Target, a bacterial glutaredoxin: MKDNYIYCSDTCPFCQRAYQLLEKRGVSFKKRHVKTQNDWDEVAEKTNRNTVPQIFINGTHIGGFDDLVAADQSGKLSKILNG

Starting design, a 94-residue minibinder: SPNYSLEERIAIIVLYGSDEFVKEVEEHAKQGINPFRLFGLDDIKLPKEVSPEIRKEGEEKAKKKGYKSEKEFENSPEFKKQFKKLLKLIKKVL

Folding the sequences together gives this model.
């Protein structure tokens, strides 16, 4: 499988929901915990966003939790995973 | 424009966030980092509604703390103390 990762915090409810969605779909991923200003600067640089979660699947920035849900419901997530 | 005022966002954190999440919000604010980045939604444009799943978590949190409901917790001295603490911390960041 290609590299999947989430900029995240484990205490954030939307991060926990993102983990649960990906786990339900059998998707492995790495956590990039965001704790310091340097971490937040990396999130901004990589995503042009300033929140967690920020989800990457097979090198594609999906977005935050709402974007992940939309991609899952539309079938876009399955296409990215199988491509 | 944001759908939630500063006070509404803090109330959401205290009512619905785990104690661990509330602590992480405090720690971000003490570092001078905007802790609303931890929400996962940058721009909550919904008209004040919290999802059913989050409301269930808030009721569970209140019951774990010994309150009969989320509303009883919201009216408690414990909530008011935590709310005032976060308001003071976050105002210094924003």
């Amino acid at each position: 499988m290609k590299d999947n990762y989430i900029y995240c915090s484990d205490t954030c409810p939307f991060c926990q929901r993102a983990y649960q969605l990906l786990e339900k779909r059998g998707v492995s991923f790495k956590k990039r915990h965001v704790k310091t200003q340097n971490d937040w600067d990396e999130v901004a640089e990589k995503t042009n966003r300033n929140t967690v979660p920020q989800i990457f699947i097979n090198g594609t920035h999906i977005g935050g939790f709402d974007d992940l849900v939309a991609a899952d419901q539309s079938g876009k997530l399955s296409k990215i995973l199988n491509g | 424009s944001p759908n939630y005022s500063l006070e509404e966002r803090i109330a959401i954190i205290v009512l619905y966030g785990s104690d661990e999440f509330v602590k992480e919000v405090e720690e971000h604010a003490k570092q001078g980092i905007n802790p609303f980045r931890l929400f996962g939604l940058d721009d909550i444009k919904l008209p004040k509604e919290v999802s059913p799943e989050i409301r269930k978590e808030g009721e569970e949190k209140a019951k774990k703390k010994g309150y009969k409901s989320e509303k009883e917790f919201e009216n408690s001295p414990e909530f008011k103390k935590q709310f005032k603490k976060l308001l003071k911390l976050i105002k210094k960041v924003l």

The site on the target combines helix residues P13, F14, R17, Q37, W40, F65 and D66 with loop residues S9, T11, C12, V34, K35, T36, N50, T51 and V52. It offers both aromatic surface and polar groups.

All structures and binding effects here are predictions; none were measured. Each trial mutates the binder and compares it with the reference, the best design so far, which is initially the starting design.

## Trial 1: Helices 2 and 3

Problem: What does E20R/F21I/L41F do?

Solution: The predicted effect is strongly negative, and no reliable complex emerges. In the reference, E20 lies against target T11, and F21 covers target T11, C12 and P13, while L41 has no lasting contact. Reversing a charge and removing a flat ring could both disturb this patch.

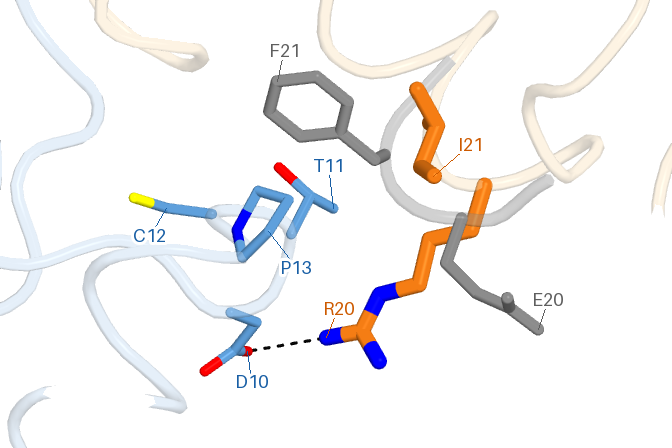
F21I and E20R beside target T11, C12 and P13, with old side chains gray, new ones orange and target residues blue. These views use one predicted model apiece and draw its polar contacts as dashes; the text counts only contacts that most of the models share.

## Trial 2: Neighbors in a loop

Problem: How does R37M/L38K fare?

Solution: By the model, it is far less likely to bind. Both original residues rest on target W40; R37 also meets target N50 and makes a backbone hydrogen bond with target V52. The variant has no dependable placement, perhaps because the ring of target W40 favors arginine's flat group and leucine's greasy surface.

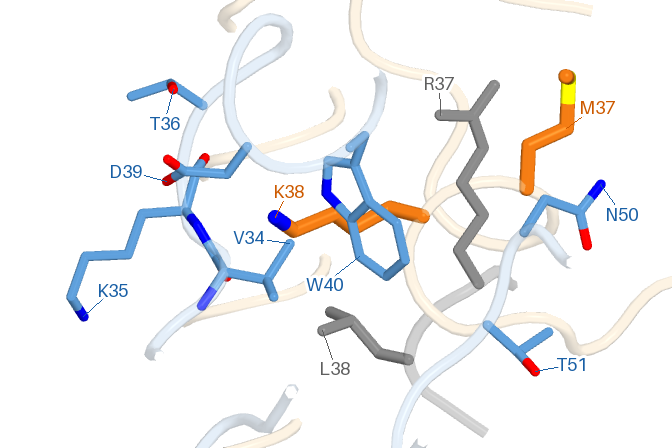
R37M and L38K overlaid on the reference pose, near target W40, N50 and T51.

## Trial 3: Two glutamates

Problem: What follows from E24H/E53W?

Solution: A large negative effect is predicted, with the binder's position left uncertain. E24 accepts hydrogen bonds from target S9 and T11, whereas E53 only grazes target R17. A carboxylate suits those two hydroxyl groups, so its loss is a plausible cause, though the bulky tryptophan may contribute.

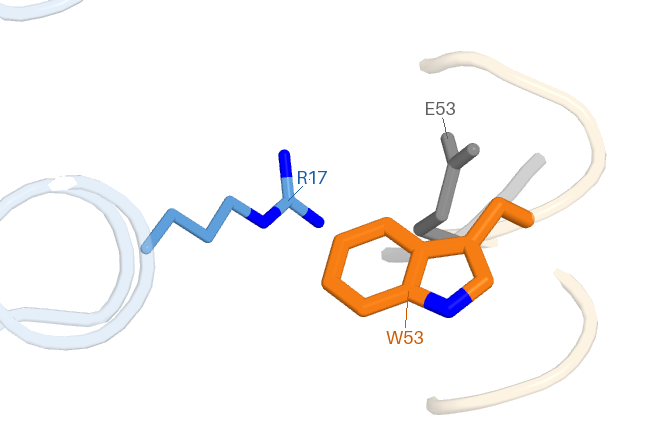
E53W overlaid on the reference pose, beside target R17.

## Trial 4: Helices 3 and 4

Problem: Does L41K/E53I change the picture?

Solution: The predicted effect is about neutral, so the reference stays. K41 brushes target T51, where leucine had no lasting contact, and I53 gives up the glutamate's faint touch on target R17. Both positions appear peripheral in this design.

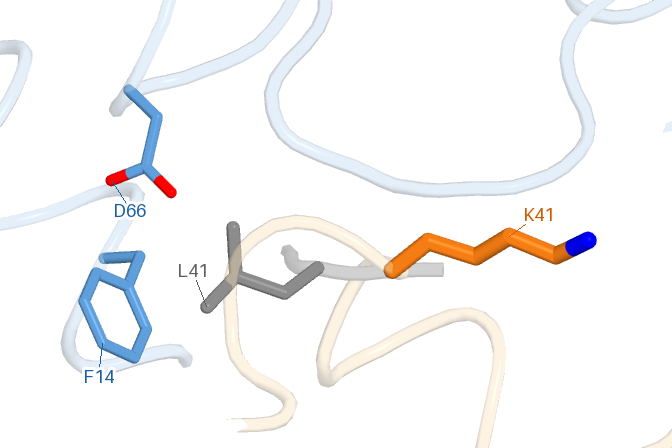
L41K with target F14 and D66.

## Trial 5: Acids to bases

Problem: How does the binder respond to E24K/E57R?

Solution: It becomes much less likely to bind, by the model, and cannot be placed with confidence. Lysine cannot accept the hydrogen bonds E24 takes from target S9 and T11. E57 lightly touches target R17, so arginine there may also bring repulsion.

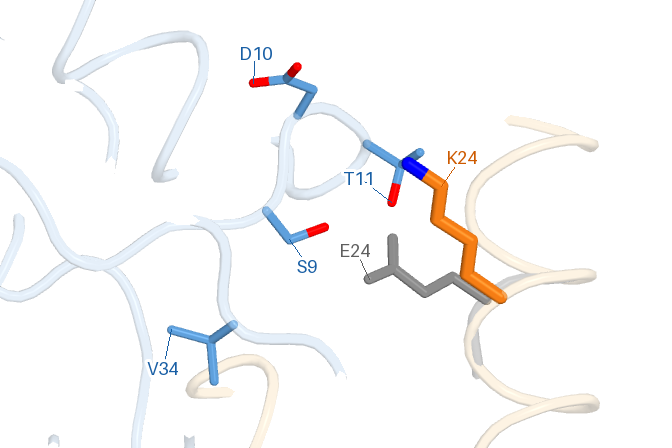
E24K overlaid on the reference pose, near target S9 and T11.

## Trial 6: Shorter side chains

Problem: What comes of E24D/I33A/R37K?

Solution: The predicted effect is sharply negative, with no trustworthy complex. Aspartate may fall short of target S9 and T11, alanine removes most of I33's surface against target T36, Q37 and W40, and lysine lacks the flat tip R37 offers near target W40 and N50. Any of these could be responsible.

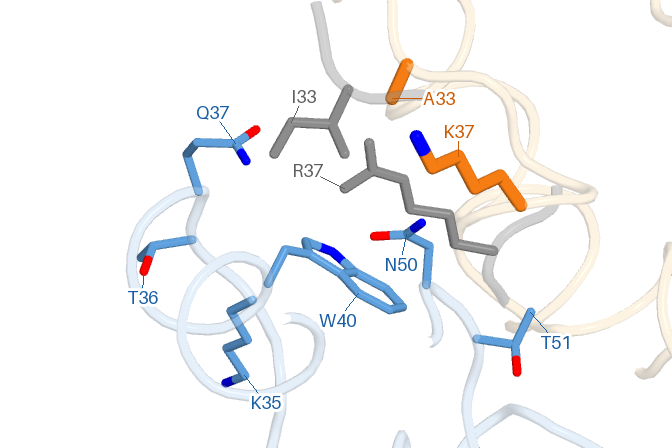
R37K and I33A near target T36, Q37, W40 and N50.

## Trial 7: Moving a proline

Problem: What does L41P/P47I do in helix 3?

Solution: The predicted effect is positive, and this becomes the reference. Neither old residue holds a lasting contact, nor does P41, but I47 now sits against target F14, a good match of hydrophobic surfaces. Binder F39 and D43 also reach that ring, although binder D42 approaches the similarly charged target D66. Moving the proline may reshape helix 3, so isoleucine cannot take sole credit.

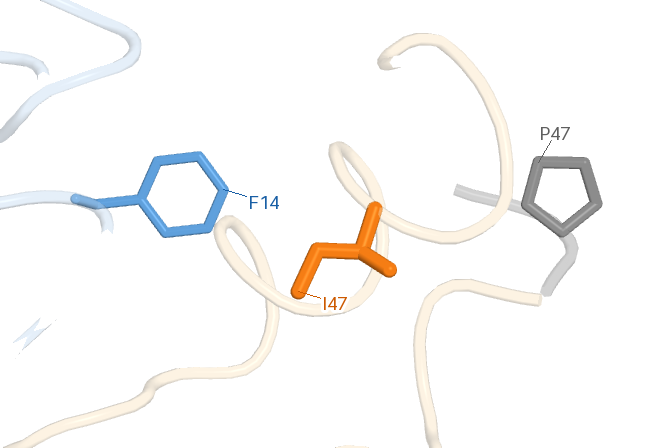
P47I beside target F14, with the two designs superimposed.

## Trial 8: Positions 39 and 43

Problem: How does F39M/D43H compare?

Solution: It is more likely to bind, by the model, and both mutations carry forward. F39 lies on target F14, whereas M39 settles against target P13; H43 keeps the aspartate's contact with target F14. Flexible methionine may fit this nonpolar surface better, but the two contributions are not separated.

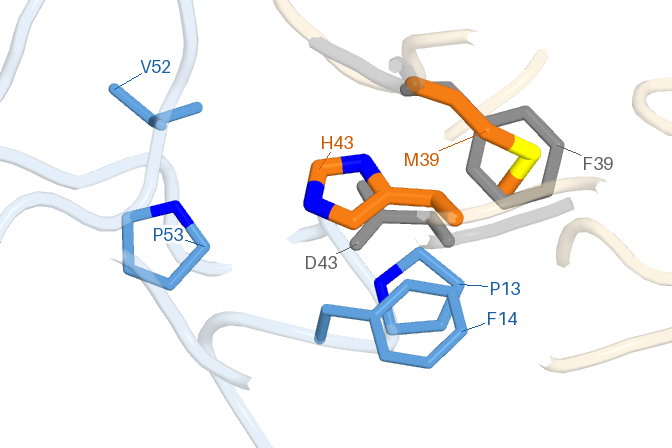
D43H and F39M near target P13 and F14.

## Trial 9: One turn of helix 2

Problem: What is the result of F21I/E24D?

Solution: The model gives a strongly negative effect and no credible arrangement of the complex. F21 stays hydrophobic and E24 stays acidic, yet both shrink. Their contacts with target S9, T11, C12 and P13 may depend on shape and reach as well as chemical class.

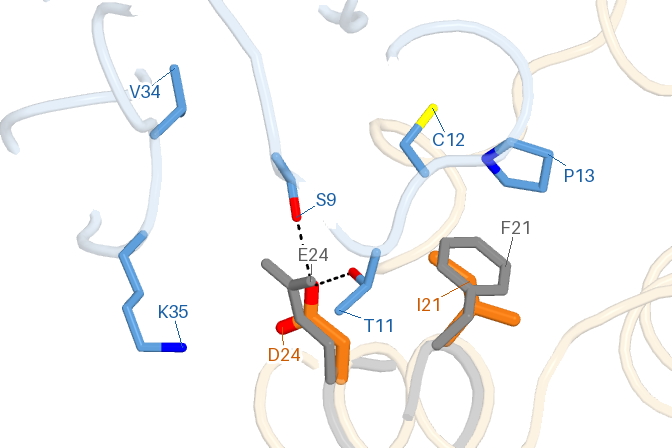
F21I and E24D near target S9, T11, C12 and P13.

## Trial 10: Three separate segments

Problem: How does H28S/F36K/I54V turn out?

Solution: Binding is far less likely, by the model, and the pose is unresolved. H28 lies against target K35 and W40 and hydrogen-bonds to the latter, a combination serine is probably too small to supply. Valine trims I54, which leans on target F14 and R17. F36 has no lasting target contact but might support its loop.

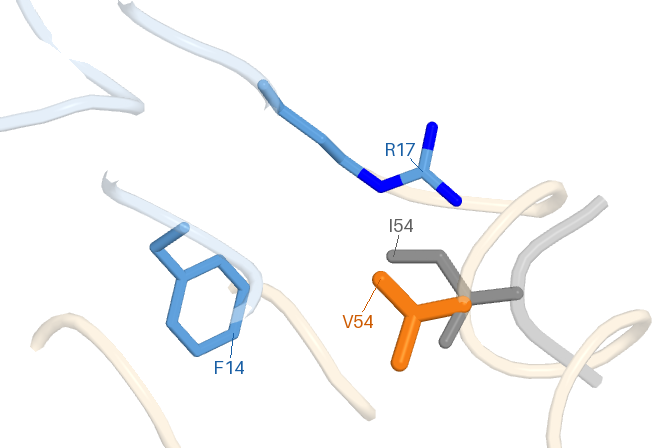
I54V beside target F14 and R17.

## Trial 11: A ring and a charge

Problem: What happens with F21H/R37K?

Solution: The predicted effect is heavily negative; the binder finds no convincing position. Histidine puts a smaller, more polar ring where F21 covers target T11, C12 and P13. Lysine keeps R37's charge but changes the shape presented to target W40 and N50. At least one resemblance seems insufficient.

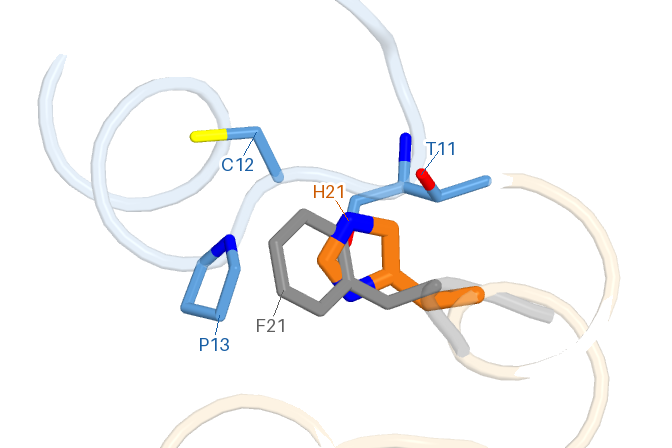
F21H overlaid on the reference pose, beside target T11, C12 and P13.

## Trial 12: Tyrosine, leucine, methionine

Problem: Where does E24Y/I33L/L46M lead?

Solution: This variant is much less likely to bind, by the model, with no reliable pose. Tyrosine may crowd target S9 and T11, the partners of E24. The other mutations more subtly reshape I33, against target T36, Q37 and W40, and L46, against target F14 and F65. Their share of the loss is unknown.

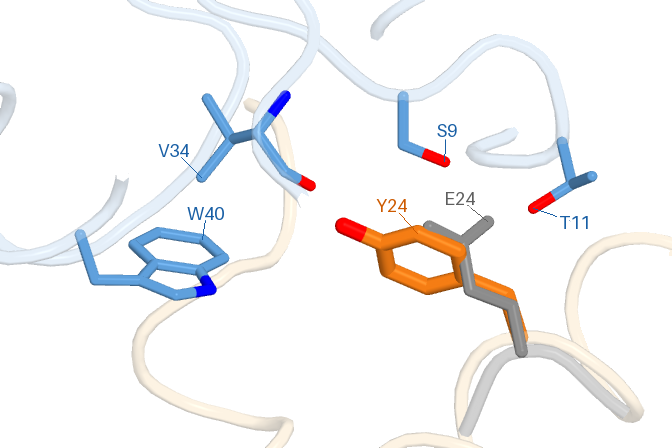
E24Y overlaid on the reference pose, near target S9, T11 and V34.

## Trial 13: Positions 28 and 37

Problem: What does H28Q/R37E bring?

Solution: It brings a large negative predicted effect and an uncertain complex. Both original residues contact target W40. Glutamine can hydrogen-bond but lacks histidine's ring, and glutamate is a poorer partner than arginine for an electron-rich aromatic face, which may explain the loss.

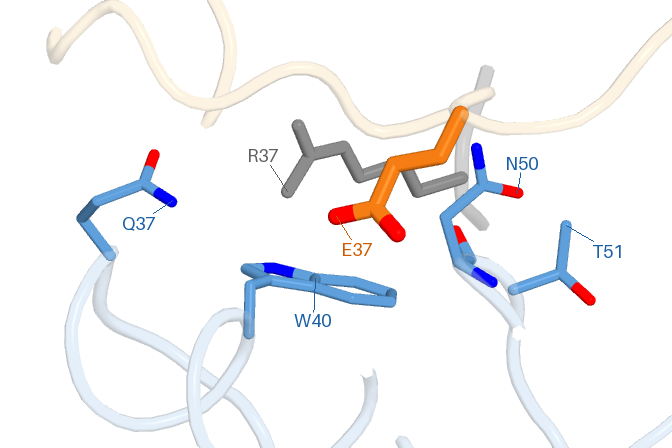
R37E overlaid on the reference pose, near target W40 and N50.

## Trial 14: Two valines

Problem: How does M39V/L46V perform?

Solution: The predicted effect is strongly negative. V39 loses methionine's contact with target P13, and V46 keeps target F14 but misses target F65, which leucine also reaches. Valine seems too short to fill this hydrophobic region, and it also favors helices less than leucine does.

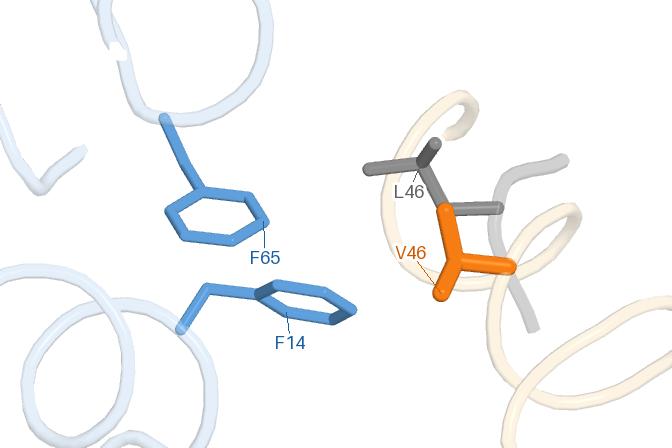
L46V beside target F14 and F65.

## Trial 15: Three aspartates

Problem: What is the effect of L15D/H43D/E49D?

Solution: The design is more likely to bind, by the model, and becomes the reference. Position 43 returns to aspartate and still touches target F14, so histidine is not required there. Positions 15 and 49 have no lasting target contact before or after, but binder Y16 gains one with target P13. Helix 1 may settle differently; the mutated residues' own contacts do not explain the gain.

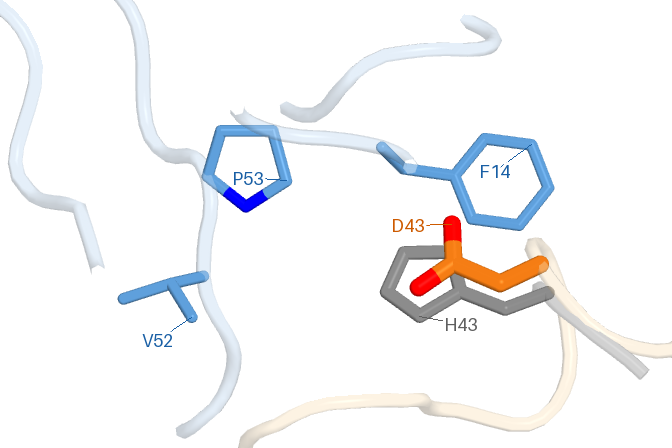
H43D near target F14, V52 and P53.

## Trial 16: Hydrophobic replacements

Problem: What comes of R37F/M39F/D43I?

Solution: The predicted effect is very negative, and the binder shifts. F37 still meets target W40 and N50, but the backbone hydrogen bond to target V52 disappears. Position 39 trades target P13 and F14 for a glancing touch on target T51 and V52, and position 43 leaves target F14.

Binder L46 also loses target F65, I47 loses target F14, and I54 loses target R17. Binder Y4 and I12 take up contacts with those target residues, apparently without making up the difference.

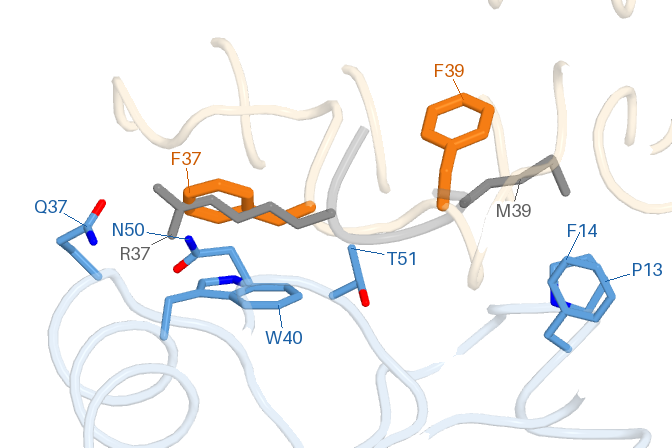
R37F and M39F near target P13, F14, W40 and N50.

## Trial 17: Leucine and methionine

Problem: How does F21L/E24M fare?

Solution: By the model, binding is far less likely, and no dependable pose appears. Leucine lacks F21's broad face for target T11, C12 and P13. Methionine has roughly glutamate's reach but is a poor hydrogen-bond partner for target S9 and T11.

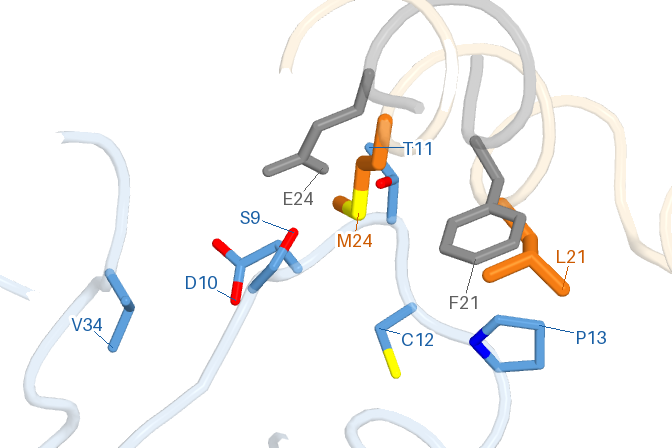
E24M and F21L overlaid on the reference pose, near target S9, T11, C12 and P13.

## What this target wants

The best design comes from trial 15 and carries L15D/F39M/L41P/P47I/E49D relative to the start. It is far more likely to bind, by the model, and its interface is predicted with confidence.

Final design: SPNYSLEERIAIIVDYGSDEFVKEVEEHAKQGINPFRLMGPDDIKLIKDVSPEIRKEGEEKAKKKGYKSEKEFENSPEFKKQFKKLLKLIKKVL

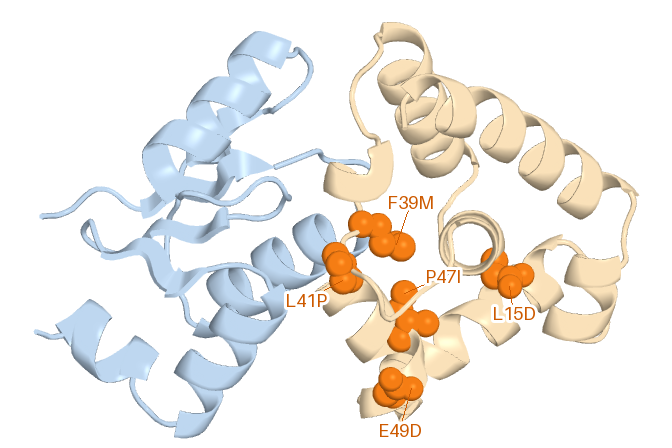
The whole final complex, with the target pale blue, the binder pale orange and side chains that differ from the start as orange spheres.

Around target S9 to P13, the predictions favor the binder's aromatic F21 and long, acidic E24, with E20 alongside. Around target W40, they favor the ring of H28, hydrophobic I33 and L38, and R37 with its backbone bond to target V52. Every variant that alters these positions fares far worse, though mutations always come in groups, so individual requirements remain inferences.

The predicted gains accompany fuller coverage of target P13 and F14. Flexible M39 and aromatic Y16 touch both, I47 and I54 meet target F14, and L46 spans target F14 and F65. Target R17 takes a hydrogen bond from binder Y16 and a salt bridge from binder E57. Position 43 accommodates aspartate or histidine, and position 41 accepts several residue types.

The predictions argue against shortening the contacting side chains, reversing their charges, or replacing polar interface residues with hydrophobic ones wholesale. They favor preserving the contacts around target T11 and W40 while fitting nonpolar side chains of sufficient reach around target F14.